# Mutating a minibinder at the surface of TonB

Target, the energy transducer TonB from Campylobacter insulaenigrae: NNSTISSTTINNNDFLKEIKLAIDNTLVYPRQAQKMRMSGEVLVEFTWTNQQILKNIKIITPSKYKLLNESALQTIHLASKYFPKYDQTFNIRIPIIYKIN

Starting binder, 67 residues: SLEQFRRYARSYVGAAETNIEQVDDPRERAEMRRLLRRMRRYARGGSARDMNEIIRLARRIKRIVQQ

Predicted complex (target, then binder):
Amino acid sequence: NNSTISSTTINNNDFLKEIKLAIDNTLVYPRQAQKMRMSGEVLVEFTWTNQQILKNIKIITPSKYKLLNESALQTIHLASKYFPKYDQTFNIRIPIIYKIN
Amino acid sequence: SLEQFRRYARSYVGAAETNIEQVDDPRERAEMRRLLRRMRRYARGGSARDMNEIIRLARRIKRIVQQ
Repeated sequence: NNSTISSTTINNNDFLKEIKLAIDNTLVYPRQAQKMRMSGEVLVEFTWTNQQILKNIKIITPSKYKLLNESALQTIHLASKYFPKYDQTFNIRIPIIYKIN
Repeated sequence: SLEQFRRYARSYVGAAETNIEQVDDPRERAEMRRLLRRMRRYARGGSARDMNEIIRLARRIKRIVQQ
């Protein structure tokens, strides 16, 4: 179900950059995950509507760690408070990456 | 562009506000609020220098949250 996202991505480059920026800026590595050196990637899918409603949040590809999976979903919820407003509805897939640096 | 600057600045400010709410320690919250006030001053600008300062302050706030 990514054909609409691909077409929207081509036509709305700044929108996707702003969504990713909001998510990246909000993302906080859970302390316990950092201490235990849990790393990975969580692929999350959600819909951002033209009425600024966050819908259909789900994990497409989980990481090995429940703690990271839960953090990724929480991050989308928190970041959505300042997602940009658009006159279209978008279905978005985005990886949430937890790297130890 | 100024419009792009304002959208990006809003994102950094919004994230900082959200991250501050996750911290319970009053000394850390006070420091983060000082950094956020500085971010908001630069957000009223529009230069590349202003954006660089916003990013630098946002990174300082995130380091406090993640310690």

The site combines a helical face of the target, including E18, L21, N25, L78 and Y82, with a loop spanning L27 to Y29 and the nearby R31. The binder's first helix lies on the face, and its third meets the loop. All structures and effects here are predicted, and none rests on a binding measurement. Each variant is built from, and compared with, the best design so far, called the incumbent.

## K62->M

Problem: Binder K62, in helix 3, hydrogen-bonds to the backbone of target D24, N25 and L27. Can methionine replace it?

Solution: The variant comes out far behind in the prediction, with no reliable placement on the target. Methionine has similar reach but lacks the amino group that probably anchors lysine to the backbone carbonyls.

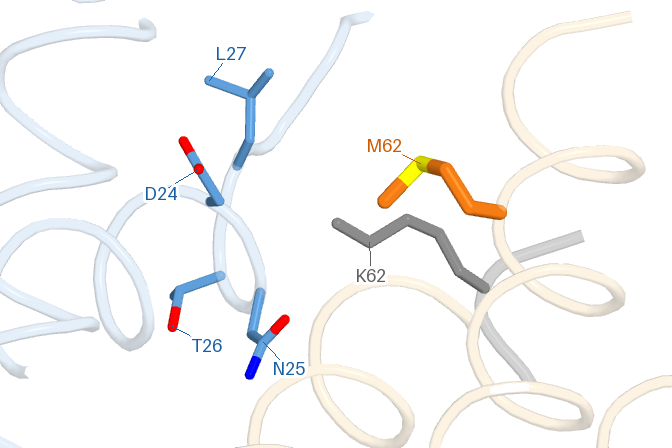
K62->M near target D24, N25 and L27, with the old side chain gray, the new one orange and target residues blue. Throughout, dashed lines are the polar contacts of just the one model drawn; some don't hold up in repeat predictions, and the text doesn't count them.

## V65->T

Problem: Binder V65, in helix 3, rests against target V28. What does the more polar threonine do?

Solution: It is predicted to improve binding, and the variant becomes the incumbent. T65 still touches target V28, and its backbone now hydrogen-bonds to target R31. Binder N19 and Q22 also reach that valine, although binder R7 loses its packing against target E18. The helix end may settle better with a less bulky group here.

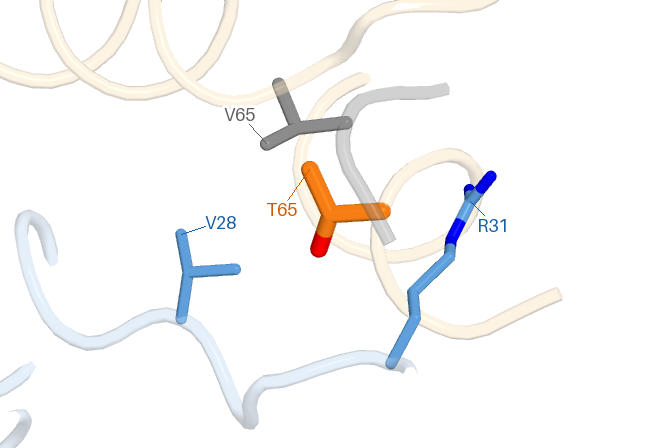
V65->T with target V28 and R31.

## Q66->E

Problem: In the incumbent, Q66 at the end of helix 3 only grazes target R31 and Q34. How does a negative charge fare there?

Solution: The variant comes out behind in the prediction. E66 merely brushes target V28, Y29 and Q34, while binder N19 and K62 lose their hydrogen bonds to the target N25 backbone. The new charge finds no partner and seems to shift the pose.

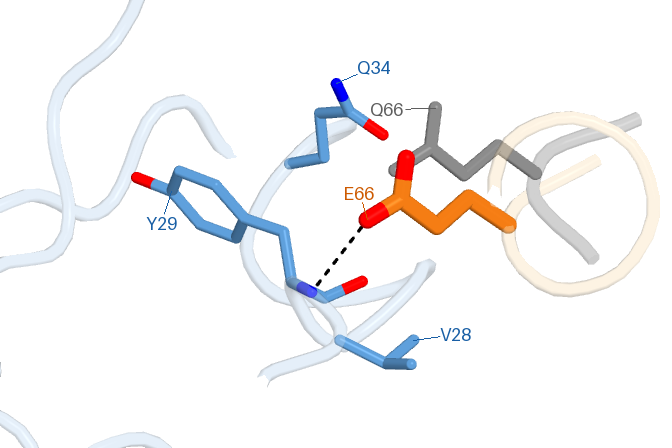
Q66->E with target V28, Y29 and Q34, the old binder overlaid on the new pose.

## E28->R

Problem: Binder E28, in helix 2, forms a salt bridge with target R31. What follows from reversing its charge?

Solution: The reversal is predicted to impair binding. R28 makes no lasting contact, plausibly because the two arginines repel, and the backbone of binder G14 loses a hydrogen bond to target Y82.

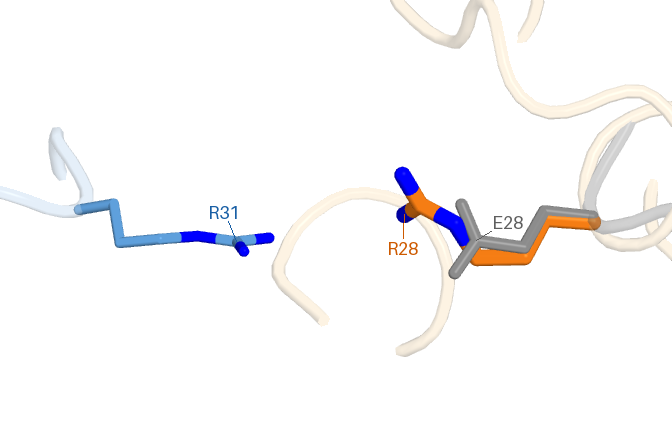
E28->R with target R31, the old binder overlaid on the new pose.

## N19->L

Problem: Binder N19, in helix 1, hydrogen-bonds to the target N25 backbone and touches target V28. Does leucine suit this spot?

Solution: Predicted binding is greatly impaired. L19 contacts target T26 and V28 but cannot make the hydrogen bond. Binder K62 also loses its bond to target N25, and binder Q22 and T65 leave target V28. The amide probably helps align both helices.

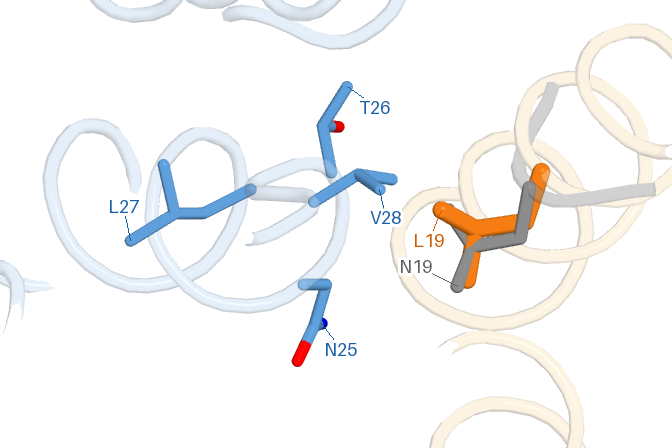
N19->L with target N25, T26, L27 and V28.

## S11->I, Y12->L and Q66->E

Problem: In helix 1, S11 hardly reaches target A22 and Y82, while Y12 lies against target L21 and N25. Binder Q66 grazes target R31 and Q34. How do the three mutations fare together?

Solution: The variant comes out ahead in the prediction and takes over as incumbent. I11 nestles against target E18, L21, A22 and Y82, and L12 keeps the tyrosine's partners. E66 now touches target V28 and bonds through its backbone to target Q34, though binder E28 loses its salt bridge. Filling the space at position 11 is a plausible benefit, but this comparison cannot divide the credit.

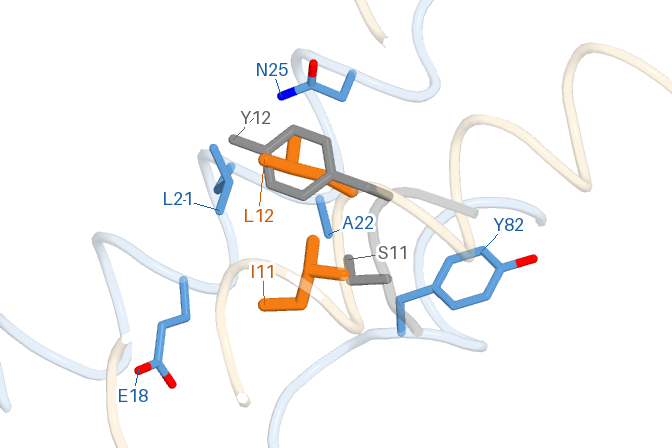
S11->I and Y12->L with target E18, L21, A22, N25 and Y82.

## L12->H, A58->K and K62->F

Problem: Binder L12 contacts target L21 and N25. In helix 3, A58 skims target N25, and K62 touches target N25 and L27, bonding to the latter's backbone. What happens when all three change?

Solution: The prediction puts the variant far behind and gives no dependable pose. Phenylalanine cannot supply lysine's hydrogen bond, which echoes K62->M, but the other mutations may contribute.

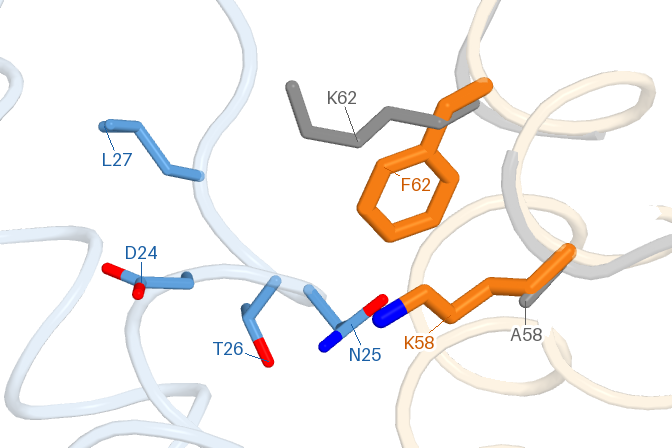
K62->F and A58->K with target D24 to L27, the variant overlaid on the earlier pose.

## I11->S

Problem: Binder I11 sits among target E18, L21, A22 and Y82. What if it alone returns to serine?

Solution: This is predicted to impair binding severely, and the binder's placement becomes uncertain. Serine is probably too small and polar to cover the patch. The reversal shows that the incumbent depends on I11.

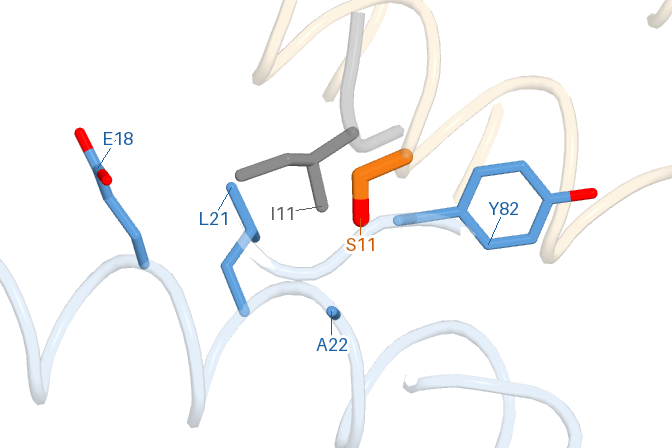
I11->S with target E18, L21, A22 and Y82.

## Q4->H

Problem: Binder Q4, early in helix 1, makes only glancing contact with target E18. What does histidine change?

Solution: The variant falls far behind in the prediction. H4 brushes target D14, and binder I11 loses contact with target Y82. These small changes do not explain so large an effect.

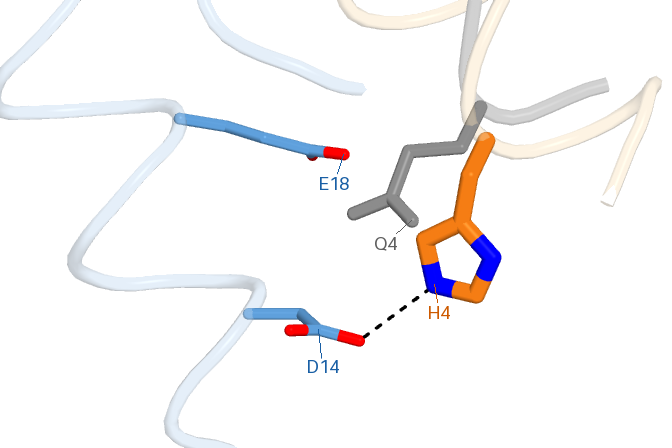
Q4->H with target D14 and E18.

## L12->W

Problem: Binder L12 lies against target L21 and N25. How does a large aromatic ring compare?

Solution: Tryptophan is predicted to impair binding. It touches the same two residues, and the binder E66 backbone even gains a hydrogen bond to target R31. The ring may fit less comfortably, though the contacts do not show why.

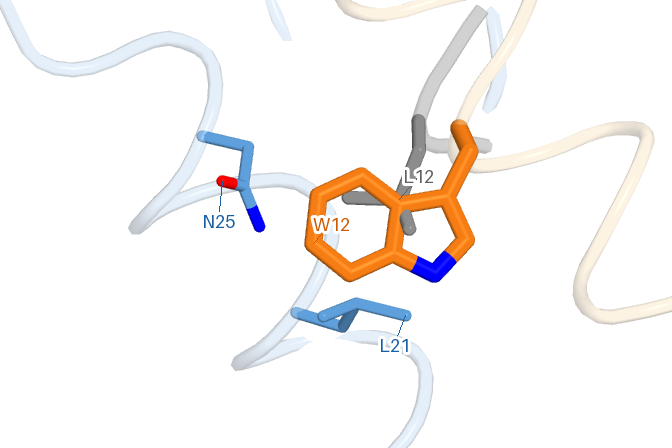
L12->W with target L21 and N25.

## R7->A, N19->L and K62->M

Problem: Binder R7, in helix 1, forms a salt bridge with target E18, while N19 and K62 bond to the backbone of target N25 and L27, respectively. Can nonpolar side chains stand in?

Solution: The variant lands far behind in the prediction, without a trustworthy pose. Three polar links are removed at once. N19->L and K62->M were each costly alone, so this says little about R7.

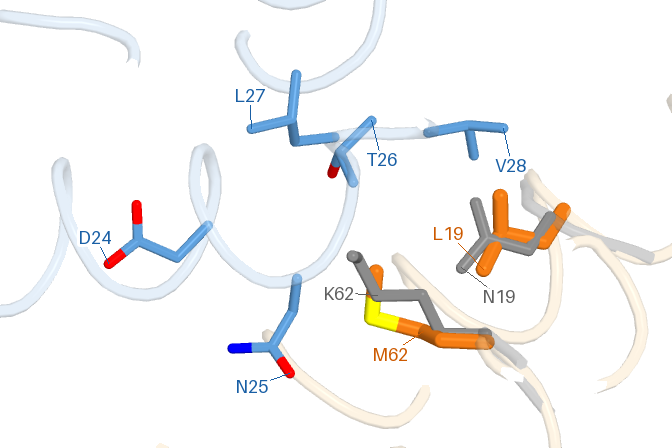
K62->M and N19->L with target D24 to V28, the variant overlaid on the earlier pose.

## A15->L, E66->D and Q67->R

Problem: Binder A15, in helix 1, touches target N25. Binder E66 touches target V28, and the backbones of E66 and the terminal Q67 bond to target Q34 and R31, respectively. What does this combination do?

Solution: Binding is predicted to be much impaired, and no clear pose emerges. Leucine might crowd the helical face, or arginine might repel target R31, but no mutation is isolated.

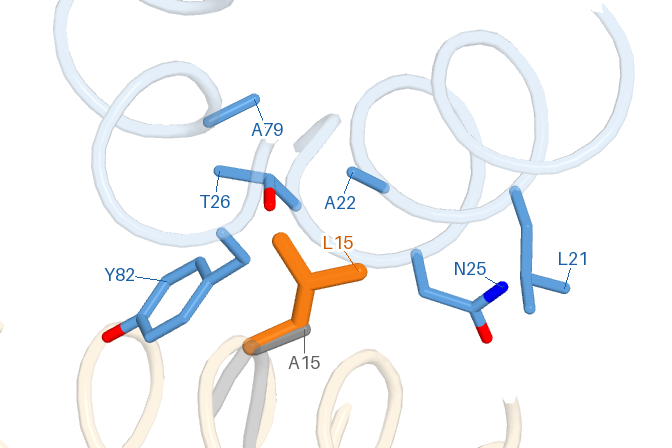
A15->L with target L21, A22, N25, T26, A79 and Y82, the variant overlaid on the earlier pose.

## I11->W, G14->I and K62->Y

Problem: Binder I11 fills the patch beside target Y82, the G14 backbone bonds to that tyrosine, and K62 holds the target L27 backbone. How do three larger side chains fare?

Solution: They come out far behind in the prediction, which cannot place the binder with confidence. Crowding near target Y82 and loss of the lysine are both possible causes.

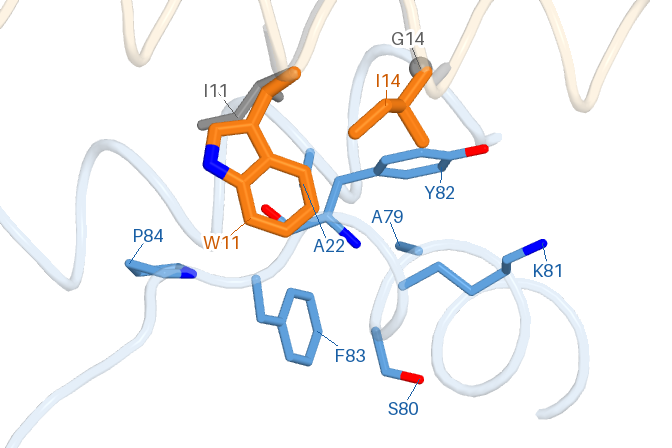
I11->W and G14->I with target A22 and A79 to P84, the variant overlaid on the earlier pose.

## R7->A

Problem: Binder R7 pairs with target E18. What does alanine do on its own?

Solution: The mutation is predicted to impair binding. A7 scarcely reaches the glutamate, and the lost salt bridge is the likely cost.

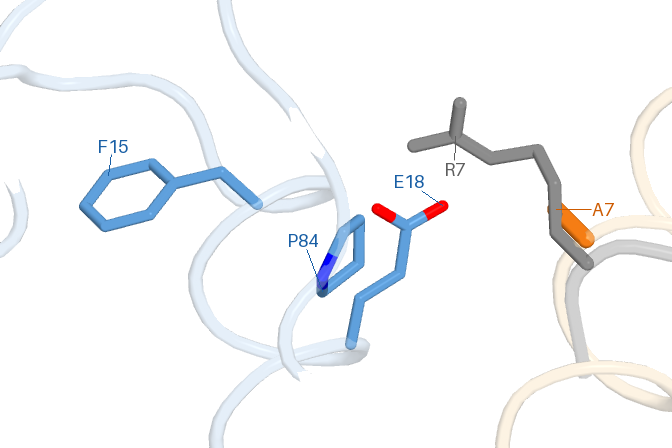
R7->A with target F15, E18 and P84.

## T65->A

Problem: Binder T65 touches target V28 and bonds through its backbone to target R31. What happens when it shrinks to alanine?

Solution: The variant comes out far ahead in the prediction and is the new incumbent. A65 keeps both contacts. Target R31 also regains its salt bridge with binder E28 and gains a hydrogen bond from the binder I64 backbone. Alanine is small and favors helices, so it may let this helix end sit more snugly.

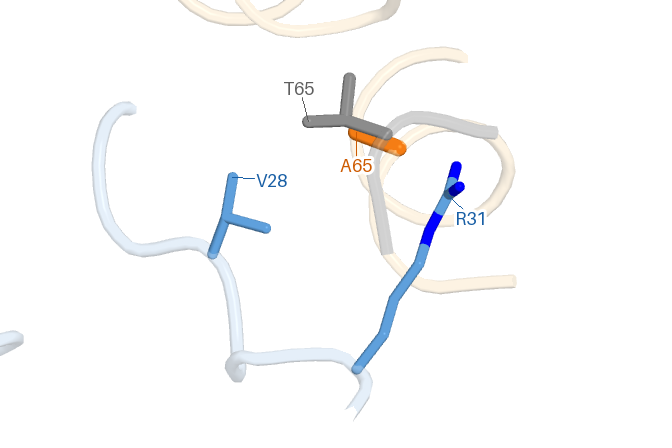
T65->A with target V28 and R31.

## E3->K, L12->S and E66->K

Problem: Binder E3, in helix 1, has no persistent target contact, and L12 touches target L21 and N25. Binder E66 now lies against target V28 and Y29, with hydrogen bonds to Y29 and Q34. What do two charge reversals and a serine bring?

Solution: The prediction leaves this variant far behind, with no settled pose. Serine offers less nonpolar surface, and K66 brings positive charge near target R31, but the effects cannot be separated.

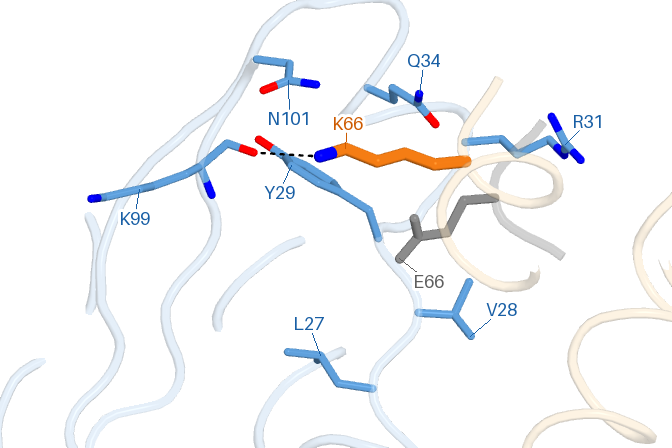
E66->K with target L27, V28, Y29, R31, Q34, K99 and N101.

## The resulting design

The best design overall carries S11->I, Y12->L, V65->A and Q66->E. It comes out far ahead of the start in the prediction, with a confidently modelled interface.

Final sequence: SLEQFRRYARILVGAAETNIEQVDDPRERAEMRRLLRRMRRYARGGSARDMNEIIRLARRIKRIAEQ

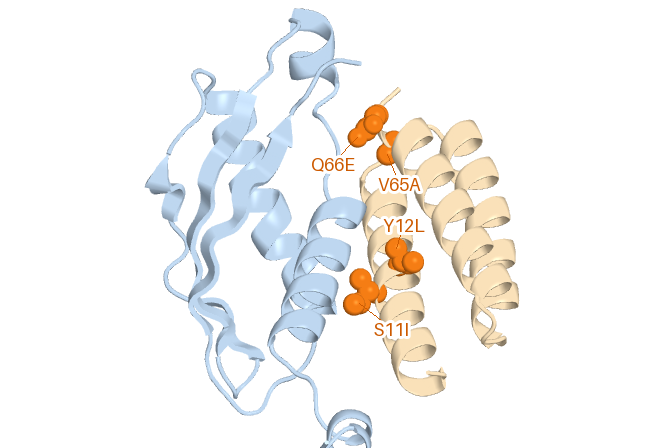
The final complex, with the target pale blue, the binder pale orange and the changed side chains as orange spheres.

## What TonB wants from a binder

On the helical face, the predictions favor nonpolar side chains of moderate size: isoleucine at binder position 11, against target L21, A22 and Y82, and leucine over tryptophan at 12. Binder Y8 and T18 add contacts but were never varied. Enlarging binder G14 or A15 fared badly, though only in combinations.

Around that patch, they favor specific polar partners. Binder N19 and K62 hydrogen-bond to the target backbone, while binder R7 and E28 pair with target E18 and R31. At binder position 65, beside target V28, alanine does best, and the neighboring binder backbone engages target R31. Binder E66 is retained but came out behind when introduced alone, so its value is uncertain.

The changes to avoid, by these predictions, are nonpolar replacements at binder 7, 19 or 62, serine at 11, a positive charge at 28 and, for unclear reasons, histidine at 4.